Engineer: Which surface of the target does the binder cover?

Analyst: A largely hydrophobic patch of helices, loops and a short strand on a nitronate monooxygenase domain-containing protein from commelinids. Every structure and verdict on binding here is computed, not measured.

Engineer: The target sequence is MNHIEVLKAVRLRSNCSSGILDGFLLQDGLISLLPRVVDLVSDCDITVIAAGGIVDARGYVAALILGAHGVCLGTRFLATHESFAHPYYKQKLLEYNETNYTNVFGRSRWPGAPHRVLRTPFYTEWRHFPDDENEENQPVIGHSVIHGVPKEIHRFAGTIPNATTTGDLDCMVMYAGEGVGMIKEILPAAEVLRKLIEEAQQIIQQKFSHV

The starting minibinder, 67 residues long, is MKFKQRFFAFISEDGSFFVYNLRKEMAKKFIKKEKIKTEEELSKKFKEYLKKAFGNGVIVEYELENS

In silico complex, binder last:
Amino acid sequence: MNHIEVLKAVRLRSNCSSGILDGFLLQDGLISLLPRVVDLVSDCDITVIAAGGIVDARGYVAALILGAHGVCLGTRFLATHESFAHPYYKQKLLEYNETNYTNVFGRSRWPGAPHRVLRTPFYTEWRHFPDDENEENQPVIGHSVIHGVPKEIHRFAGTIPNATTTGDLDCMVMYAGEGVGMIKEILPAAEVLRKLIEEAQQIIQQKFSHV
Amino acid sequence: MKFKQRFFAFISEDGSFFVYNLRKEMAKKFIKKEKIKTEEELSKKFKEYLKKAFGNGVIVEYELENS
């Protein structure tokens, strides 16, 4: 168990062969991509973690059927007590049910990496931010500590507000998946995990008993 | 050796959130490699493995009832 790979929209963490995932077309849908990756690495000691659009037990079971060893449930676990996201960001996840796919944030640090964000007033005002501009020369709007290091947060930075962040939080990036409207409260992470697994067992037991 | 199936959720400080299903086959390899003898050791050592692989974070787990 030396390597864990996370598919689509998440950084790879591997000590053996992370470069394999860099060669896939990231525009493929998860349903087609995941089995291909699982098959490709079947002879390797690589753990496959599926990511992208997985919001509940249905998506979890589907990913497991396609061969994943685990799943990312970014927005649901972001909305937990244990998440290091700023409390204000967590509250915004409860307030919004709409998101937009965009390229406004983090252009210098992550060129060509579109992302999905809450449809906040700030995003709505700046969604047409000129394509030839980026966060490098933008005003400092806040400060965070990241991996123990103090950092300035510039307008349009791709850095989310974490528990240490100060400044103009309404102007900071707030990533969220399409399923954010399903999130109605901040929960303990253990409860989110328990519900996920119990619901997955119900799906398997009830929907596949005659397959 | 008949250990319960375990699921882990890793909540990283850098915003990485995932659920890992420690499947029977992988658990057997890990138990043998780490010379694990109890459920408590399995939980502790696998959490240490995840932190080494993914950095600082909170790890919660769910044990599936005996089958």
């Amino acid at each position: 168990m030396n390597h864990i790979e996370v598919l689509k929209a998440v950084r790879l963490r591997s000590n053996c062969s992370s470069g394999i995932l860099d060669g896939f077309l990231l525009q493929d849908g998860l349903i087609s991509l995941l089995p291909r990756v699982v098959d490709l690495v079947s002879d390797c000691d690589i753990t496959v973690i599926a990511a992208g659009g997985i919001v509940d037990a249905r998506g979890y079971v589907a990913a497991l059927i396609l061969g994943a060893h685990g799943v990312c449930l970014g927005t649901r676990f972001l909305a937990t007590h244990e998440s290091f996201a700023h409390p204000y960001y967590k509250q915004k996840l409860l307030e919004y049910n709409e998101t937009n796919y965009t390229n406004v944030f983090g252009r210098s640090r992550w060129p060509g990496a579109p992302h999905r964000v809450l449809r906040t007033p700030f995003y709505t005002e700046w969604r047409h931010f000129p394509d030839d501009e980026n966060e490098e020369n933008q005003p400092v709007i806040g400060h965070s500590v990241i991996h123990g290091v103090p950092k300035e947060i510039h307008r349009f930075a791709g850095t989310i507000p974490n528990a240490t962040t100060t400044g103009d939080l309404d102007c900071m990036v707030m990533y969220a998946g399409e399923g954010v409207g399903m999130i109605k409260e901040i929960l303990p992470a253990a409860e989110v995990l328990r519900k996920l697994i119990e619901e997955a067992q119900q799906i398997i037991q009830q929907k596949f008993s005659h397959v | 050796m008949k250990f319960k199936q375990r699921f882990f959720a890793f909540i990283s400080e850098d915003g990485s959130f995932f659920v890992y299903n420690l499947r029977k086959e992988m658990a057997k390899k890990f138990i043998k490699k780490e010379k694990i003898k109890t459920e408590e050791e399995l939980s502790k050592k696998f959490k240490e493995y995840l932190k080494k692989a993914f950095g600082n974070g909170v790890i919660v787990e769910y044990e599936l009832e005996n089958s």

How do they meet?

Analyst: The binder's second strand makes backbone hydrogen bonds, V19 to target V71 and N21 to target H69. Its first and third strands lie against target F77 and the helix bearing L193 and I197. Each mutant is compared with the reference, the best design so far.

Engineer: What do A53M, in the second helix, and L64F, in the tail, do together?

Analyst: The predicted effect is negative. M53 reaches target I4, and F64 rests on target Q201 as leucine does. These contacts don't explain the decline.

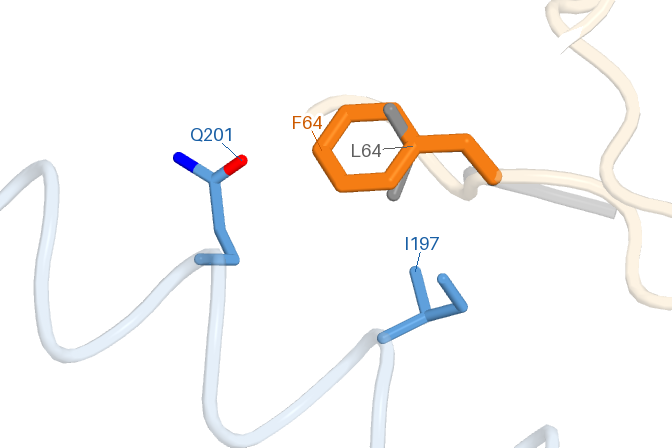
L64F near target I197 and Q201, with the old side chain gray, the new one orange and target residues blue. Only one of the repeated predictions is pictured each time, with dashes for its possible hydrogen bonds; the discussion ignores those that don't recur across predictions.

Engineer: And L64F with Y62R, on the third strand?

Analyst: Computed binding goes down sharply, and the binder has no reliable placement. Y62 lies across target L193, R194 and I197. Arginine may suit that greasy surface poorly and repel R194, though its effect isn't isolated.

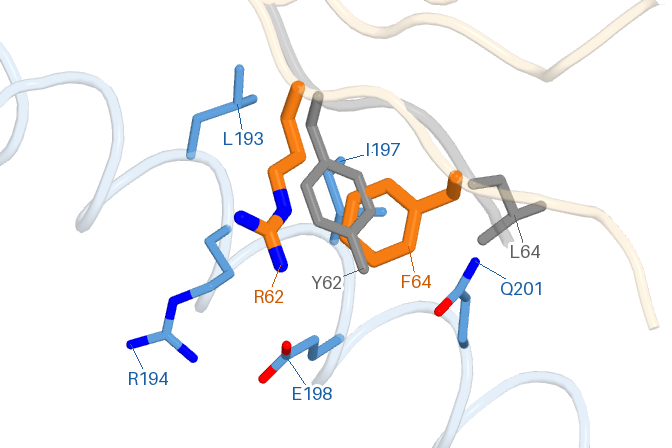
Y62R and L64F beside target L193, R194, I197 and Q201.

Engineer: What about A9S, on the first strand?

Analyst: It is predicted to be very harmful, leaving the pose uncertain. A9 nestles against target F77 and L193, where a hydroxyl would probably lose water without finding a hydrogen-bond partner.

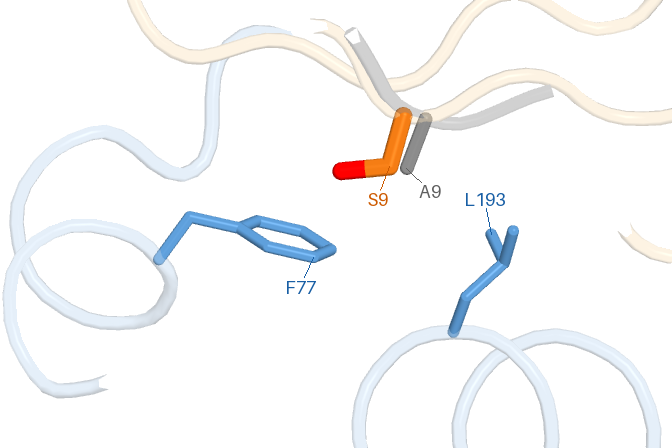
A9S beside target F77 and L193.

Engineer: How does V60Y fare on the third strand?

Analyst: It underperforms badly in silico, with no dependable pose. Valine fits against target A189, A190 and L193, and a tyrosine ring is likely too large there.

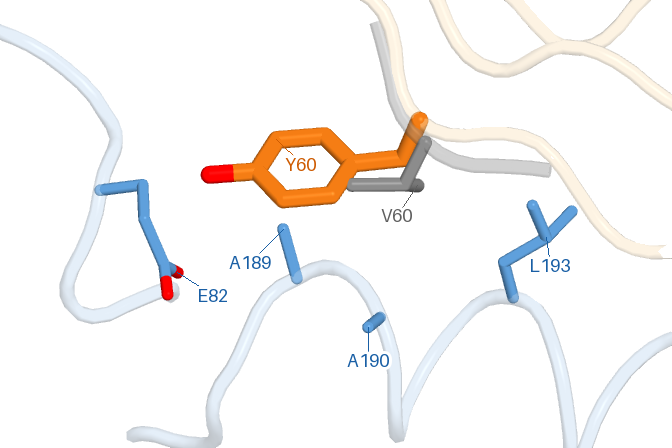
V60Y facing target A189, A190 and L193.

Engineer: What happens with G55Q, in a loop?

Analyst: The mutant is far inferior by the score. Glycine has no steady contact, while glutamine hydrogen-bonds to target H147. But the binder shifts and, despite gains elsewhere, its A9 and I11 both leave target F77. Glycine may allow a backbone turn that keeps them seated.

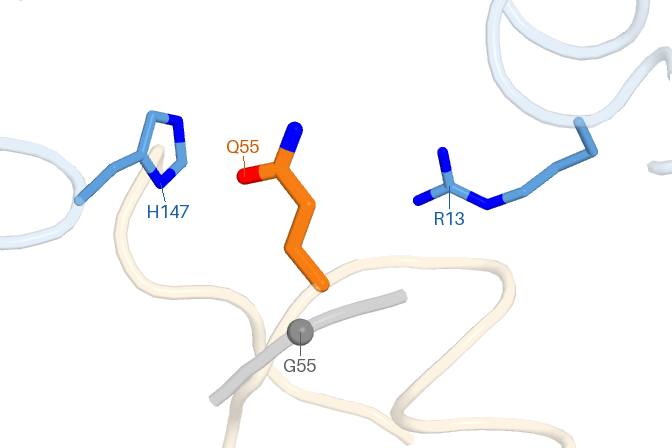
G55Q near target R13 and H147.

Engineer: Suppose the loop substitution R23P comes with Y62L.

Analyst: Computed binding falls. Proline gives up arginine's hydrogen bond to the backbone of target A68. L62 keeps tyrosine's partners, but binder V60 loses target L193, among other rearrangements. Either substitution could be responsible.

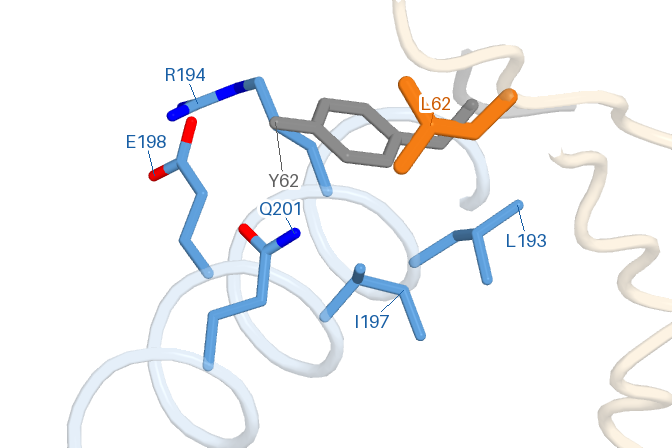
Y62L beside target L193, R194 and I197.

Engineer: What does E13F do in the loop after the first strand?

Analyst: Its predicted effect is negative. Glutamate only grazes target F84, whereas phenylalanine settles against it. That looks attractive, so the contacts leave the result unexplained.

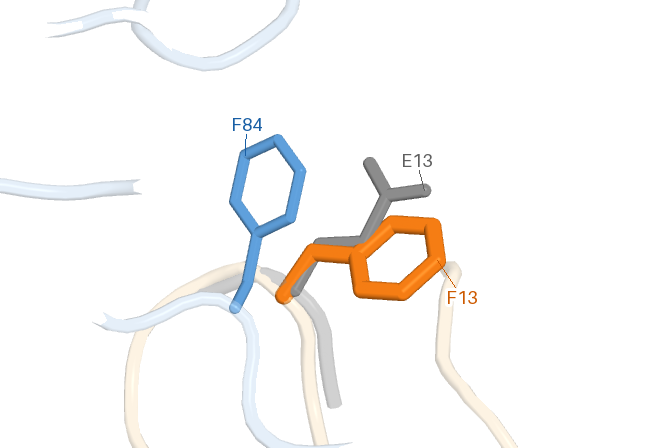
E13F beside target F84.

Engineer: How about S16Y, on the second strand, with A53N?

Analyst: This mutant outperforms the reference in silico and replaces it. Y16 lacks even serine's faint touch on target R11, and N53 merely brushes target I4. Elsewhere, binder D14 gains target H147 and binder F18 gains target I49. The benefit may be indirect, and neither substitution can claim it alone.

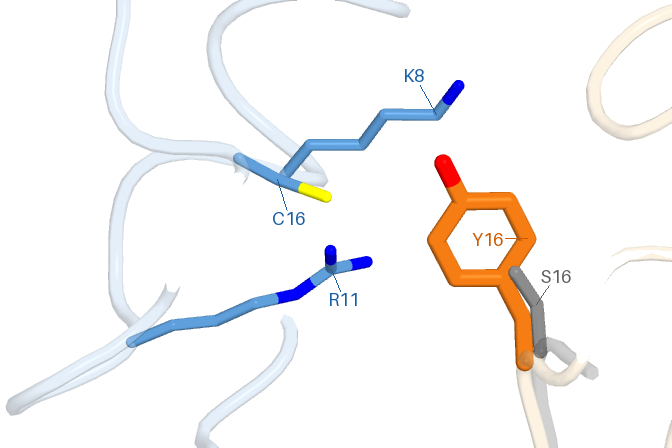
S16Y near target K8, R11 and C16.

Engineer: What comes of A9Y with R23M?

Analyst: The pair is predicted to be severely harmful, and no trustworthy pose emerges. Methionine cannot make arginine's hydrogen bond to target A68, and tyrosine probably crowds target F77 and L193. Together with A9S, this suggests position 9 needs to be both small and nonpolar.

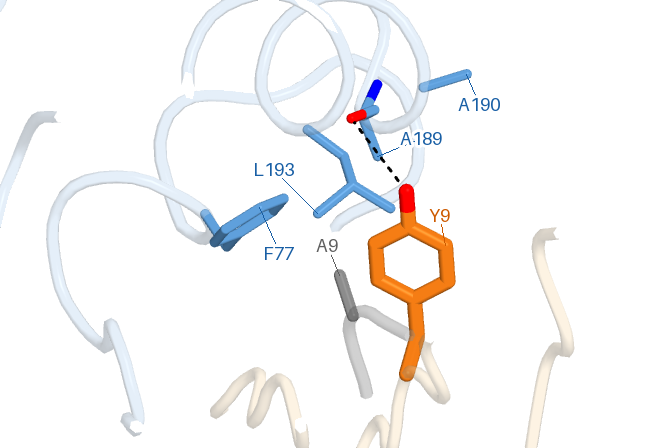
A9Y facing target F77, A189, A190 and L193.

Engineer: And F8M with F18W, on neighboring strands?

Analyst: Computed binding drops steeply. Either residue at position 8 hardly reaches target L193. F18 sits on target I49 and C72, but tryptophan only skims C72. The pose moves, and binder F17 loses its backbone hydrogen bond to target L73. The larger ring may be prying the strands apart.

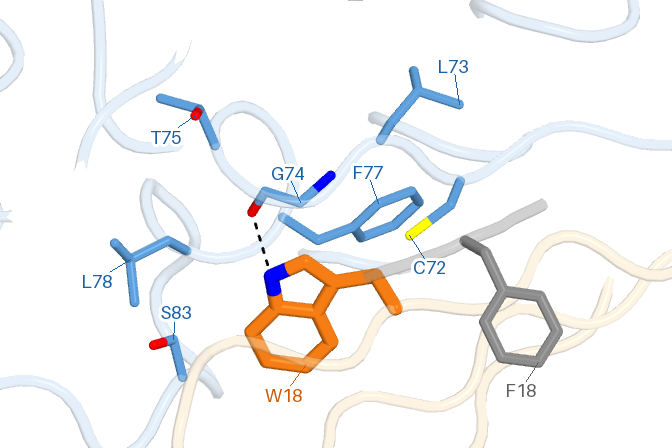
F18W near target C72, L73 and G74.

Engineer: What if E13M accompanies F17Y, on the second strand?

Analyst: The predicted effect is neutral. M13 leans on target F84, while Y17 keeps phenylalanine's contacts and adds a hydrogen bond to target S83. That bond may only repay the cost of taking the hydroxyl out of water.

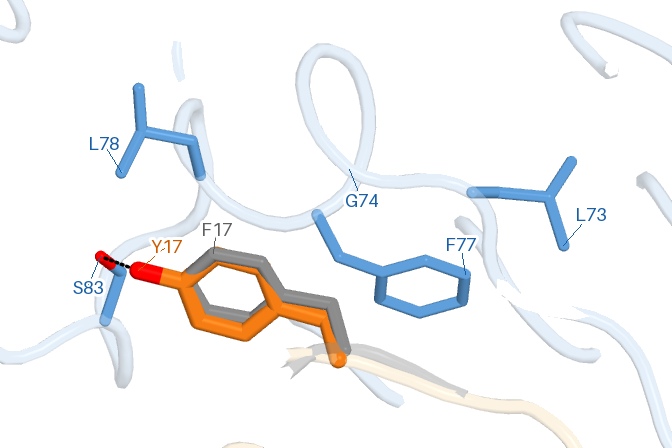
F17Y among target G74, F77, L78 and S83.

Engineer: What about F17S at that same position?

Analyst: It is superior by the score and becomes the reference. Serine keeps target F77 but gives up G74, L78 and the backbone bond to L73. Fewer contacts don't explain a gain, though perhaps either aromatic ring is a strained fit here.

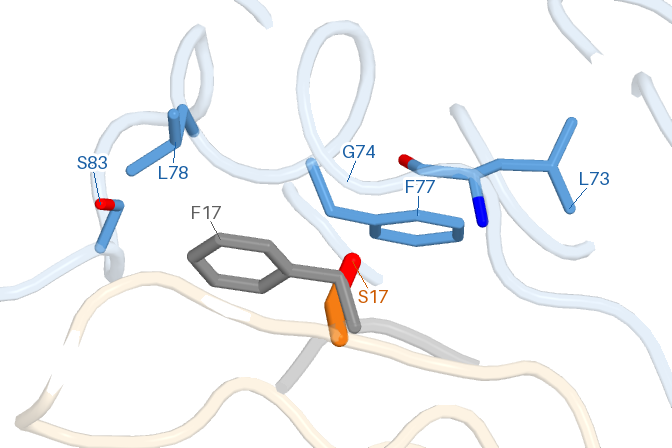
F17S among target G74, F77, L78 and S83.

Engineer: How does F8Q do with Y49I, in the second helix?

Analyst: The mutant underperforms in silico. Position 8 stays marginal, and position 49 trades target I4 for L12. Binder F18 loses target C72 and binder V19 loses target Y60, so looser packing along the second strand is a possible cause.

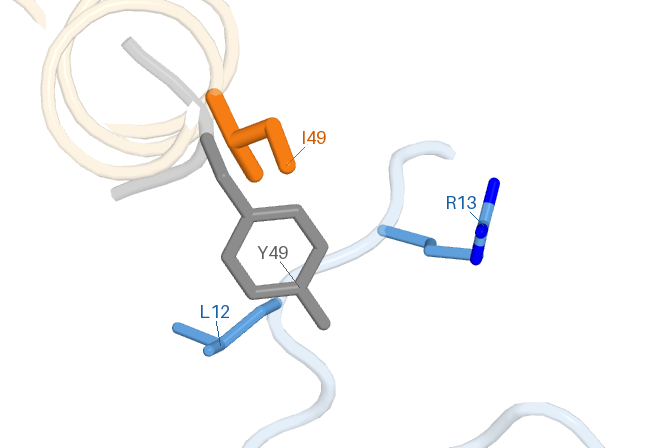
Y49I near target L12 and R13, with the old binder overlaid on the new pose.

Engineer: And F46P, in that helix, with V60I?

Analyst: Computed binding goes down. I60 keeps valine's partners, P46 loses a faint touch on target I4, and binder V19 again leaves target Y60. Proline may disrupt the helix, or isoleucine may be too bulky.

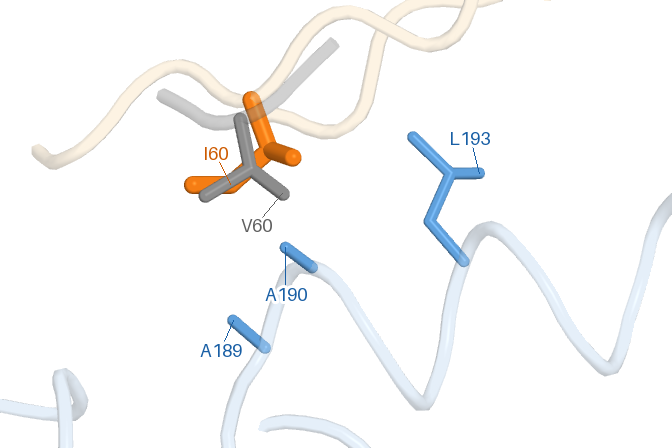
V60I facing target A189, A190 and L193.

Engineer: What do the loop substitutions E13D and L64Q bring?

Analyst: They are predicted to be harmless, without being helpful. Aspartate meets target F84 as glutamate does in this reference, and Q64 swaps packing on target Q201 for a hydrogen bond, perhaps an even trade.

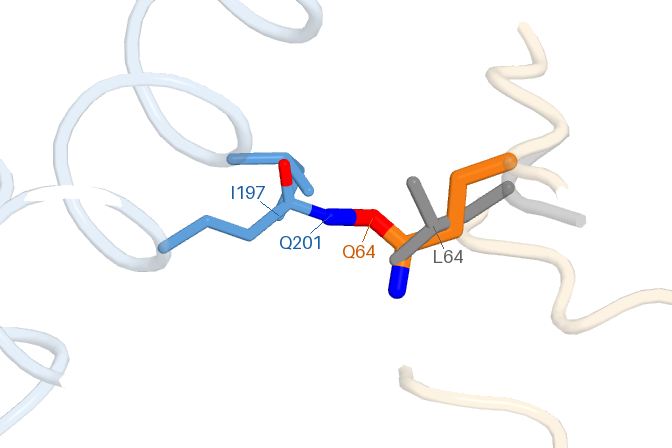
L64Q near target I197 and Q201.

Engineer: What does R23Q do alone?

Analyst: Computed binding holds about level. Glutamine loses the hydrogen bond to target A68 and most of the contact with target H69. Those seem dispensable, so losing them probably doesn't explain the mutants containing R23P or R23M.

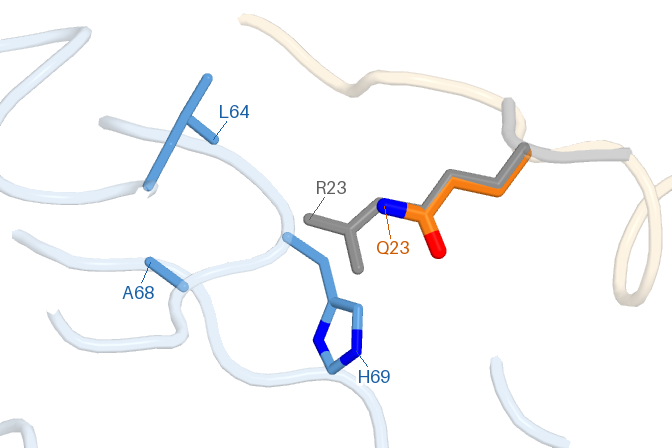
R23Q near target L64, A68 and H69.

Engineer: How about F7V and I11L, both on the first strand?

Analyst: The predicted effect is positive, making this the reference. V7 still meets target I197. L11 keeps target F77 and S83 and adds E82 and A189, although binder L64 leaves target Q201. Leucine's branching may fit this hollow better, but the smaller valine could also contribute.

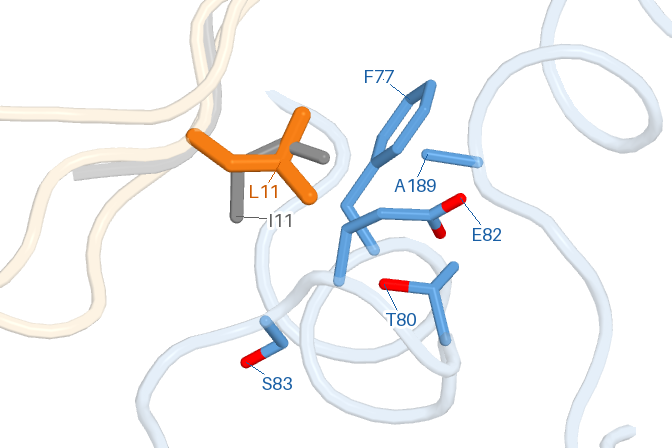
I11L among target F77, E82, S83 and A189.

Engineer: What happens with F54R, in the second helix?

Analyst: The mutant is inferior by the score. Phenylalanine has no steady target contact, while arginine brings its positive charge close to target R13. Repulsion is a plausible cause, and binder V19 also loses target L193.

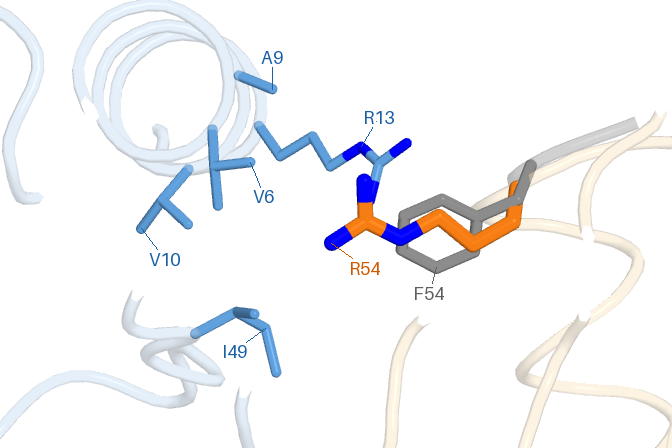
F54R near target V10, R13 and I49.

Engineer: Which design is best overall?

Analyst: The one carrying S16Y, A53N, F17S, F7V and I11L. Its computed binding is far above the start's, and its interface is predicted with confidence. Its sequence is MKFKQRVFAFLSEDGYSFVYNLRKEMAKKFIKKEKIKTEEELSKKFKEYLKKNFGNGVIVEYELENS

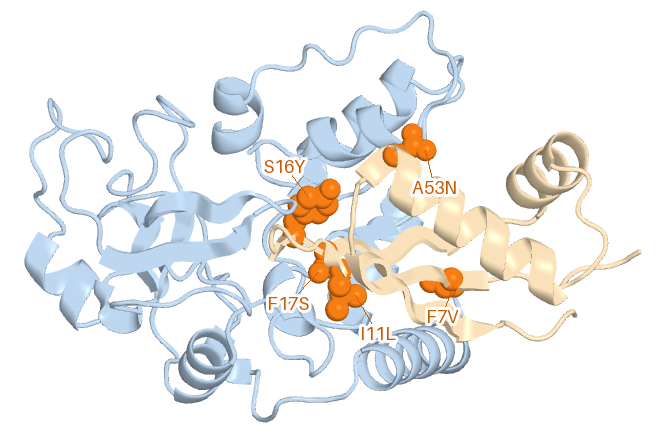
The final complex, with the target pale blue, the binder pale orange and side chains that differ from the start as orange spheres.

Engineer: So what does this target want from a binder?

Analyst: The predictions favor a strand paired with target H69 and V71, surrounded by closely fitted nonpolar side chains. Binder A9 and V19 cover target F77 and L193, L11 reaches target F77 and A189, and V60 and Y62 follow the target helix from A189 to E198. The best design also sets V7 against target I197 and F18 against target C72. Serine is preferred to phenylalanine at binder position 17, while positions 23 and 64 accept glutamine.

The predictions disfavor a hydroxyl at binder position 9, tyrosine at 60, glutamine replacing G55, and positive charge near target R13. Paired substitutions also cast doubt on tyrosine at 9, tryptophan at 18 and arginine at 62. An extra contact at the rim is no guarantee of better computed binding, especially if it unseats the hydrophobic center.